The starting design is a 93-residue minibinder that lays two helices against its target, an EthD domain-containing protein from Sphingomonas.

Target sequence: MMVTMTVLYPYDAEKPFDEAYFTATHVPLLKEVWGDAVTVVSVHHALAGLSGDPAFSTIAQVDFASMEAFQQAMAQPRSAEVQGDVVNYSGVVPQVQLSRKVA

Starting design: MSEKEEKLERALEKMIEKMEIPFAFFMQFFEMLLSLKEEAEENGDDEDAEKLEEIILKYMENYLEYFIRFRIKALKKLEEVEEELEEEEEEEQ

Predicted complex (target, then binder):
């Protein structure tokens, strides 16, 4: 019943993703706030697109222990702090989906 | 438009742009939670739907608090820009 929250940051050469802030500050913040609800955090920064610029500069995948753990995490008072921290590392609106790992 | 007015307008525009990102991000999570609640309702999982309604309300309350705090920080930043412009005018005189 593990679920993955995938956050996709569209590529924009004029609005680069702040990888240093994200890894040094944002990821520790989300782990502090969501704690044991989060099992794995995987962050991939794009190297290239198949036919030009990549579609996304960064893809973050946050594994939650269960659907219930994800839902309770969203209700925590400091979750708005985690989500609002986006102003510090992204100049683009990220896209988000919830997925089930099948392989 | 004066140089001072142009600088204040740019500062305001930057703050509005910064607010758009977290707002759109929060709206995506709200829509995701609402979709989960609707799915629970469609499956007859009434207890889960009620729990999700409570979670959505808490999420919305936390989001409102975040925007209130963001607005306070934005107003303080505008005050700093205005003070810098006043100091520049004094130095030029």
């Amino acid at each position: 019943m593990m679920v993955t929250m995938t956050v996709l940051y569209p590529y924009d050469a004029e609005k680069p993703f702040d990888e240093a802030y994200f890894t040094a500050t944002h990821v520790p913040l989300l782990k502090e706030v969501w704690g044991d609800a989060v099992t794995v955090v995987s962050v991939h920064h794009a190297l290239a697109g198949l036919s030009g610029d990549p579609a996304f500069s960064t893809i973050a995948q946050v594994d939650f222990a269960s659907m219930e753990a994800f839902q309770q995490a969203m209700a925590q008072p400091r979750s708005a702090e985690v989500q609002g921290d986006v102003v510090n590392y992204s100049g683009v609106v990220p896209q988000v989906q919830l997925s089930r790992k099948v392989a | 438009m004066s140089e001072k007015e142009e600088k204040l307008e740019r500062a305001l525009e930057k703050m509005i742009e910064k607010m758009e990102i977290p707002f759109a991000f929060f709206m995506q999570f709200f829509e995701m939670l609402l979709s989960l609640k609707e799915e629970a309702e469609e499956n007859g999982d009434d207890e889960d739907a009620e729990k999700l309604e409570e979670i959505i309300l808490k999420y919305m309350e936390n989001y409102l608090e975040y925007f209130i705090r963001f607005r306070i920080k934005a107003l303080k930043k505008l005050e700093e820009v205005e003070e810098e412009l006043e100091e520049e005018e004094e130095e030029e005189q």

The binder's first helix covers a largely hydrophobic surface that includes target Met74, Val86 and the strand around Val96. Its second helix runs along the target from Gln71 to Gly84. All structures here are predictions, and every effect on binding is computed from them rather than measured. Each candidate is made from the working design, the best so far, and compared with it.

## Position 59

How does Y59F affect the binder's recognition of the target?

Result: Predicted recognition improves. On the second helix, Tyr59 touches target Met74 and hydrogen-bonds to target Gln83. Phenylalanine lacks the hydroxyl and keeps only the Met74 contact, so the bond may not repay the cost of partly burying a polar group. Y59F is carried forward.

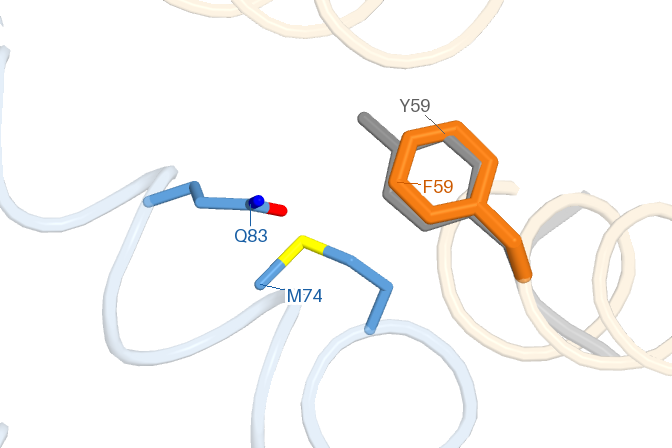
Y59F beside target Met74 and Gln83, with the old side chain gray, the new one orange and target residues blue. These views use one predicted model apiece and draw its polar contacts as dashes; only those that persist from model to model count as bonds in the text.

## Positions 25 and 48

Does F25L/D48E improve, impair or maintain binding?

Result: It likely maintains predicted binding. Leu25, in the first helix, keeps target Gln83, Val86 and Pro94 but loses the ring's reach to Val7 and Val96. Binder Glu48 newly grazes target Gln71, and binder Phe29 gains target Phe70, perhaps compensating. Neither mutation is kept.

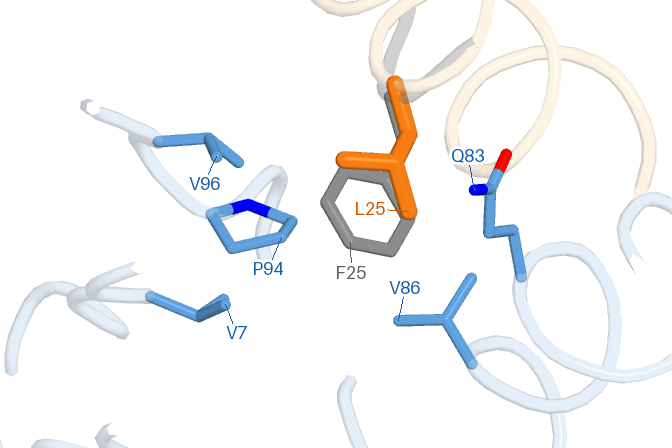
F25L among target Val7, Gln83, Val86, Pro94 and Val96.

## Positions 28 and 29

Plainly, does Q28T/F29I help or harm binding?

Result: Neither, really, in the prediction. Thr28 trades glutamine's hydrogen bonds to the target backbone at Pro94 and Val96 for packing against Val96. Ile29 retains target Met74 and Gln83 but loses Met5 and Val96, while binder Tyr63 settles against target Ala80. New packing may offset the losses. The working design stands.

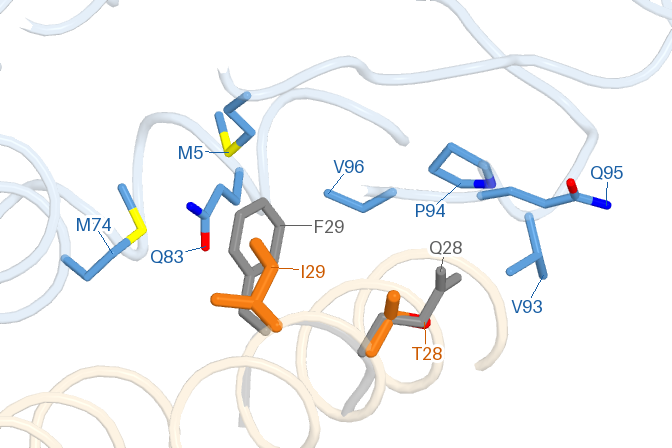
Q28T/F29I with target Met5, Met74, Gln83 and Val93 through Val96.

## Position 51

What does K51H do to affinity for the target?

Result: It leaves predicted affinity alone. Lys51 on the second helix only brushes target Glu68, whereas histidine rests against it and forms a hydrogen bond. Binder Ile55 also gains target Gln72. Competition from water may make these polar contacts worth little, and K51H is not kept.

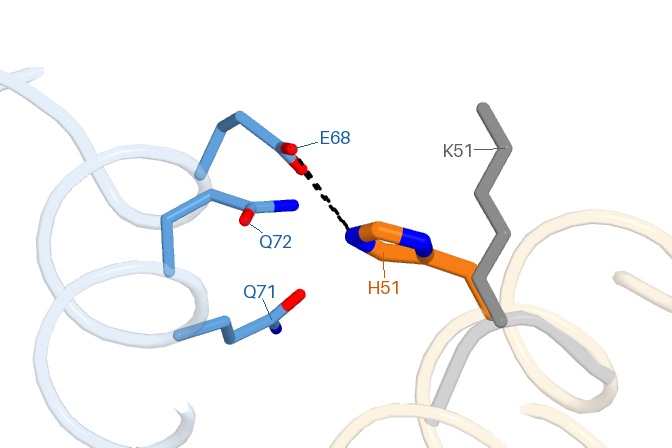
K51H near target Glu68, Gln71 and Gln72.

## Positions 33 and 58

Compared with the working design, does L33Y/K58M have improved binding?

Result: No, predicted binding declines sharply. Tyr33 still meets target Met74, but Met58 scarcely reaches target Ala75, where lysine rests. Binder Leu36, Leu52 and Phe59 lose target Met67, Gln71 and Met74, respectively. The bulkier tyrosine may wedge the surfaces apart, though neither mutation is tested alone. Both are dropped.

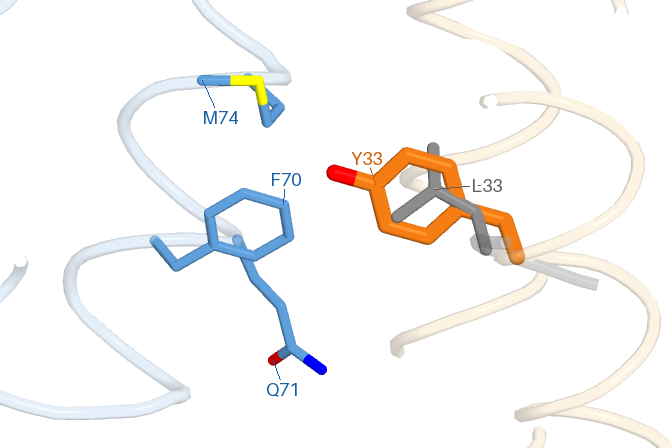
L33Y beside target Phe70, Gln71 and Met74.

## Positions 29 and 32

How does F29I/M32I rate: helpful, harmful or neutral?

Result: Helpful to predicted binding. Ile29 keeps target Met74 and Gln83 while giving up Met5 and Val96. Ile32 loses target Phe70 but stays on Val96, Gln97 and Leu98, and binder Gln28 adds packing against target Val96. Compact, branched side chains may seat the first helix better against the strand. Both mutations join the working design.

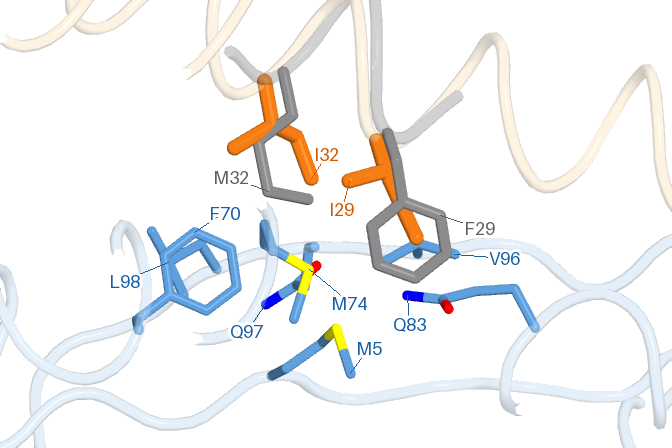
F29I/M32I with target Met5, Phe70, Met74, Gln83 and Val96 through Leu98.

## Position 29

What effect does the reversal I29F have on recognition?

Result: Predicted recognition looks essentially the same. The ring regains target Met5 and Val96, binder Leu33 picks up target Met74, and binder Pro22 loses target Val86. Since either residue serves at position 29, M32I is the likelier source of the preceding gain. Ile29 stays.

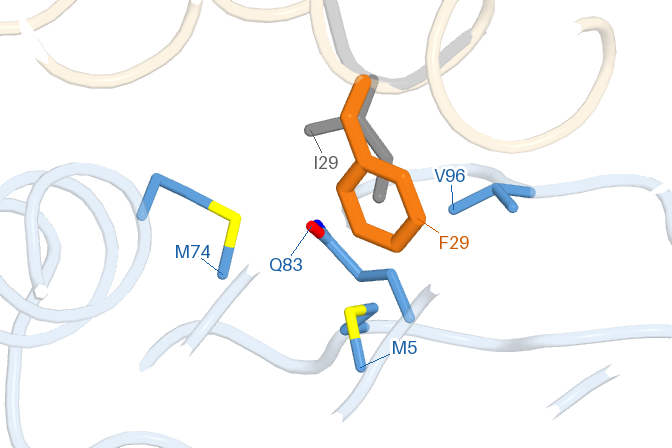
I29F among target Met5, Met74, Gln83 and Val96.

## Position 63

Is Y63F expected to improve, impair or maintain binding?

Result: It is expected to maintain binding. Either ring on the second helix only skims target Ala80, so the hydroxyl seems to matter little. Tyr63 stays.

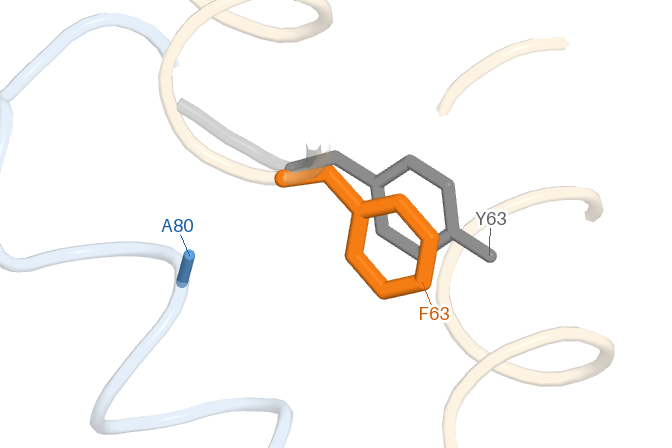
Y63F near target Ala80.

## Position 62

Put simply, does N62I help or harm?

Result: It harms predicted binding severely. Asn62 on the second helix hydrogen-bonds to the target backbone at Ala75 and Gln76 and lies against Pro77. Isoleucine's side chain cannot make those bonds, which probably removes an anchor. The candidate cannot be placed reliably on the target, so its contacts are unknown, and it is dropped.

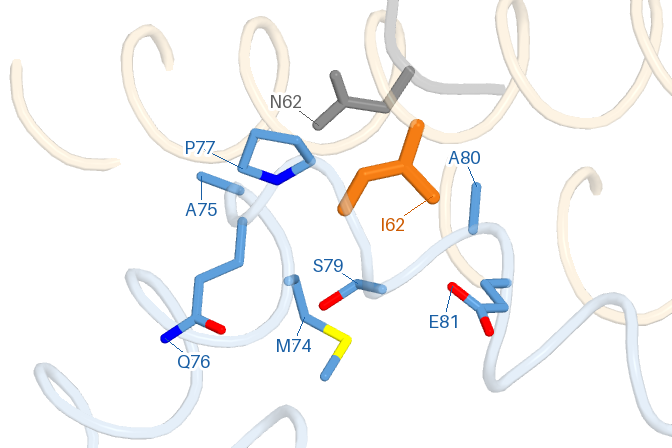
N62I laid onto the earlier design's pose, near target Ala75, Gln76 and Pro77.

## Positions 26 and 32

What happens to affinity with F26L/I32Q?

Result: Predicted affinity falls steeply. Leu26 loses phenylalanine's contacts with target Ala80 and Gln83, which binder Tyr63 takes up. Gln32 stays on target Val96 through Leu98 and adds a hydrogen bond to the Val96 backbone, while binder Gln28 loses its packing there. A polar amide may be costly on this greasy patch, though the pair cannot isolate that effect. Neither is kept.

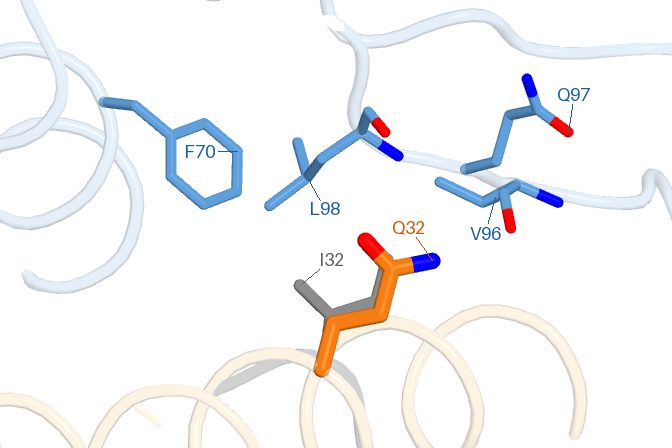
I32Q against target Phe70, Val96, Gln97 and Leu98.

## Position 18

Does the K18Q version bind better than the working design?

Result: No, computed binding is on a par. Lysine and glutamine alike just brush target Val87 from the first helix, suggesting that the charge contributes little. Lys18 remains.

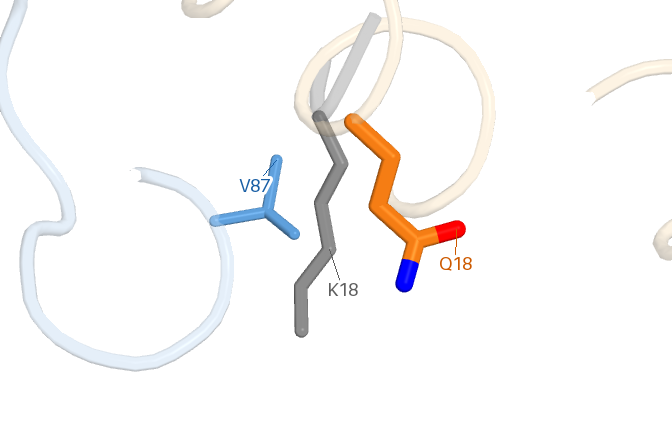
K18Q near target Val87.

## Positions 28 and 55

Does Q28Y/I55V help, hurt or make no difference?

Result: It hurts predicted binding badly. In the working design, Gln28 bonds to the target backbone at Pro94 and Val96, and Ile55 rests on target Gln71 and Ala75. The candidate has no dependable placement from which to read contacts. Since threonine is tolerated at 28 without those bonds, crowding by tyrosine is plausible, but the shorter Val55 could also contribute. Both are dropped.

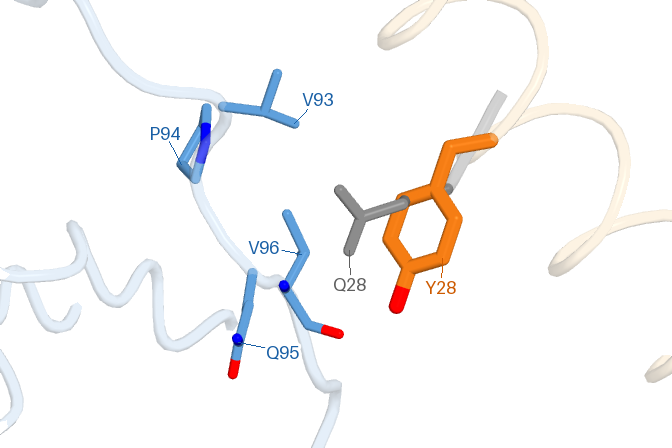
Q28Y laid onto the earlier design's pose, beside target Val93 through Val96.

## Positions 22 and 66

How well does the binder recognise the target with P22Y/Y66I?

Result: Modelled recognition is essentially unchanged. Tyr22 meets target Gln83 and Gly84, where proline meets Val86 and Val87. Ile66 keeps target Ala80 but loses its contact and backbone hydrogen bond with Gly84. Binder Lys18, Leu33 and Phe59 gain target Val87, Met74 and Gln83, respectively, so gains and losses may cancel. The pair is not adopted.

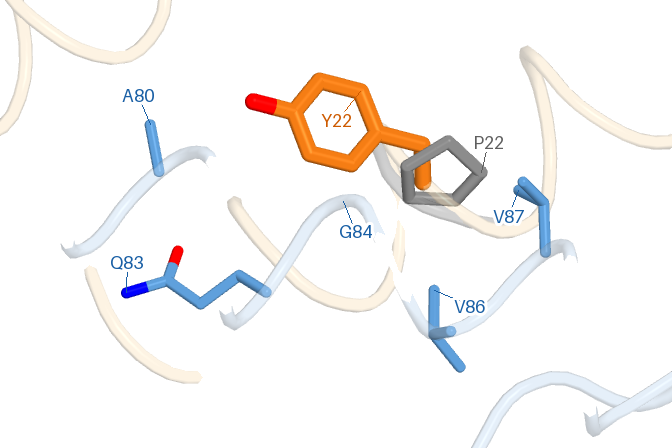
P22Y with target Ala80, Gln83, Gly84, Val86 and Val87.

## Tyrosine at position 26

Would F26Y improve, impair or maintain binding?

Result: It likely maintains predicted binding. Tyr26 loses phenylalanine's steady hold on target Ala80 and Gln83, while binder Tyr63 moves against Ala80, perhaps filling in. Phe26 stays.

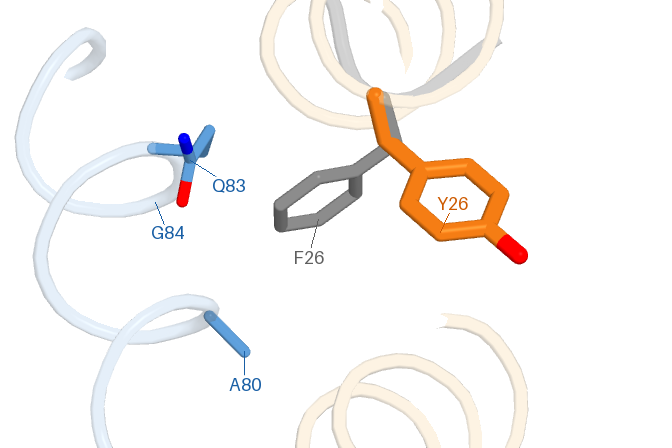
F26Y near target Ala80, Gln83 and Gly84.

## Glycine at position 26

In plain terms, does F26G help or harm?

Result: Neither, as modelled. Removing the side chain gives up target Ala80 and Gln83, and binder Tyr63 covers both. The ring appears dispensable, which points to I32Q as the likelier cause of the F26L/I32Q decline. The working design is unchanged.

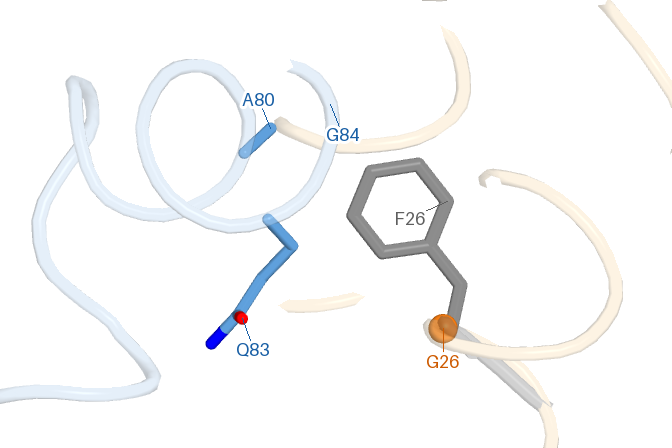
F26G near target Ala80, Gln83 and Gly84.

## Positions 26 and 52

What does F26Y/L52I do to affinity?

Result: It leaves expected affinity about where it is. Tyr26 loses target Ala80 and only grazes Gln83, while Ile52 touches target Gln71 more lightly than leucine does. These contacts seem able to loosen at little cost. Neither mutation is kept.

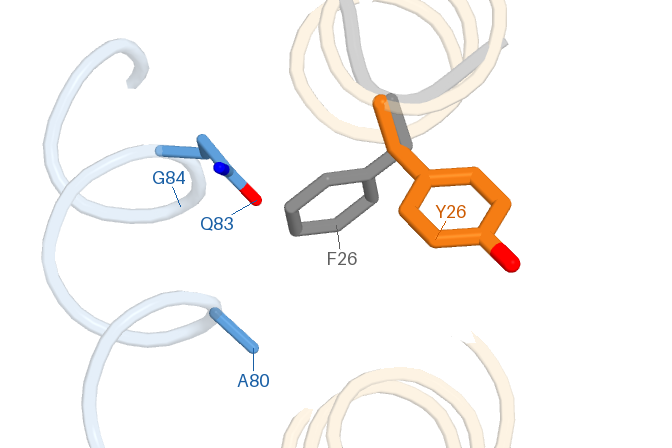
F26Y beside target Ala80, Gln83 and Gly84.

## Position 22

Against the working design, does P22Q show improved binding?

Result: Yes, predicted binding improves. Pro22 lies against target Val86 and Val87; glutamine keeps Val87 and reaches Gly84, hydrogen-bonding to its backbone. Binder Lys18 and Ile21 gain target Val87, and binder Leu33 gains target Met74. The new bond may explain the gain, as may a more regular first helix without proline. P22Q is carried forward.

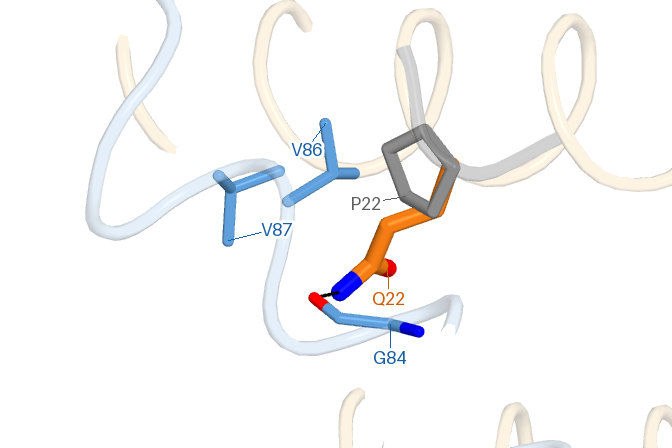
P22Q with target Gly84, Val86 and Val87.

## Position 48

Is D48S helpful, harmful or neutral?

Result: Neutral for predicted binding. Neither aspartate nor serine makes a lasting target contact from this spot on the second helix, which probably explains the indifference. Asp48 stays.

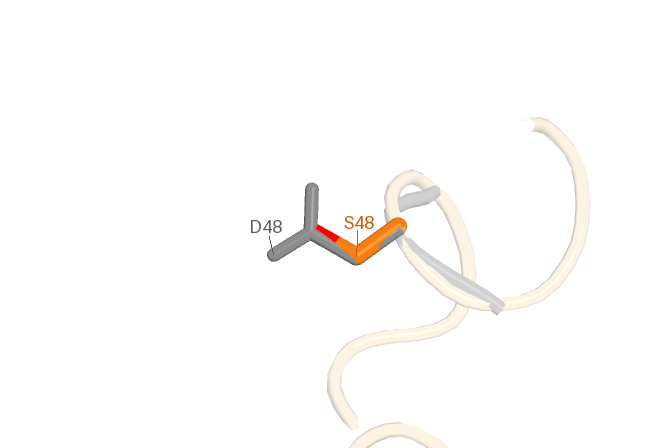
D48S, with no target residue close enough to be drawn.

## Position 29 alongside Gln22

With binder Gln22 in place, how does I29F affect recognition?

Result: Predicted recognition looks much the same. Phenylalanine adds target Met5 and Val96 to isoleucine's contacts with Met74 and Gln83, while binder Phe59 loses target Gln83. The longer reach again brings no evident benefit, and Ile29 stays.

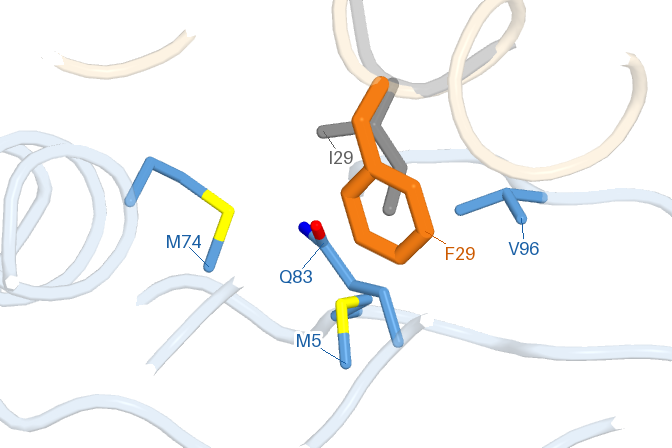
I29F among target Met5, Met74, Gln83 and Val96.

## What the target wants

The best design overall carries P22Q/F29I/M32I/Y59F. It is predicted to bind far better than the starting design, and its interface is modelled with confidence.

Final design: MSEKEEKLERALEKMIEKMEIQFAFFMQIFEILLSLKEEAEENGDDEDAEKLEEIILKFMENYLEYFIRFRIKALKKLEEVEEELEEEEEEEQ

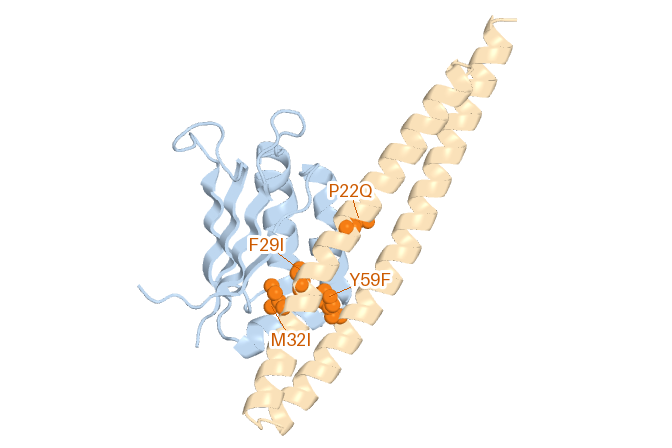
The final complex, with the target pale blue, the binder pale orange and side chains that differ from the start as orange spheres.

The predictions favor a hydrophobic face on the binder's first helix. Ile21, Ala24 and Phe25 cover the target surface around Val86 and Val93, Ile29 and Leu33 meet target Met74, and Ile32 lies along the target strand from Val96 to Leu98. Isoleucine appears preferable to methionine or glutamine at 32, while 29 accepts isoleucine or phenylalanine. On the second helix, position 59 fares better with phenylalanine than with tyrosine.

They also favor amide side chains that reach the target's backbone: binder Gln22 to Gly84, and binder Asn62 to Ala75 and Gln76. Binder Gln28 bonds similarly to target Pro94 and Val96, although a candidate with threonine there holds level. An extra hydrogen bond is no guarantee of a gain, and the substitutions tried at binder positions 18, 48, 51 and 63, like tyrosine or glycine at 26, change little.

The clearest thing to avoid is replacing Asn62 with a nonpolar residue such as isoleucine. With less certainty, because the evidence comes from paired mutations, the predictions also argue against a polar side chain at 32 and a bulky ring at 28 or 33.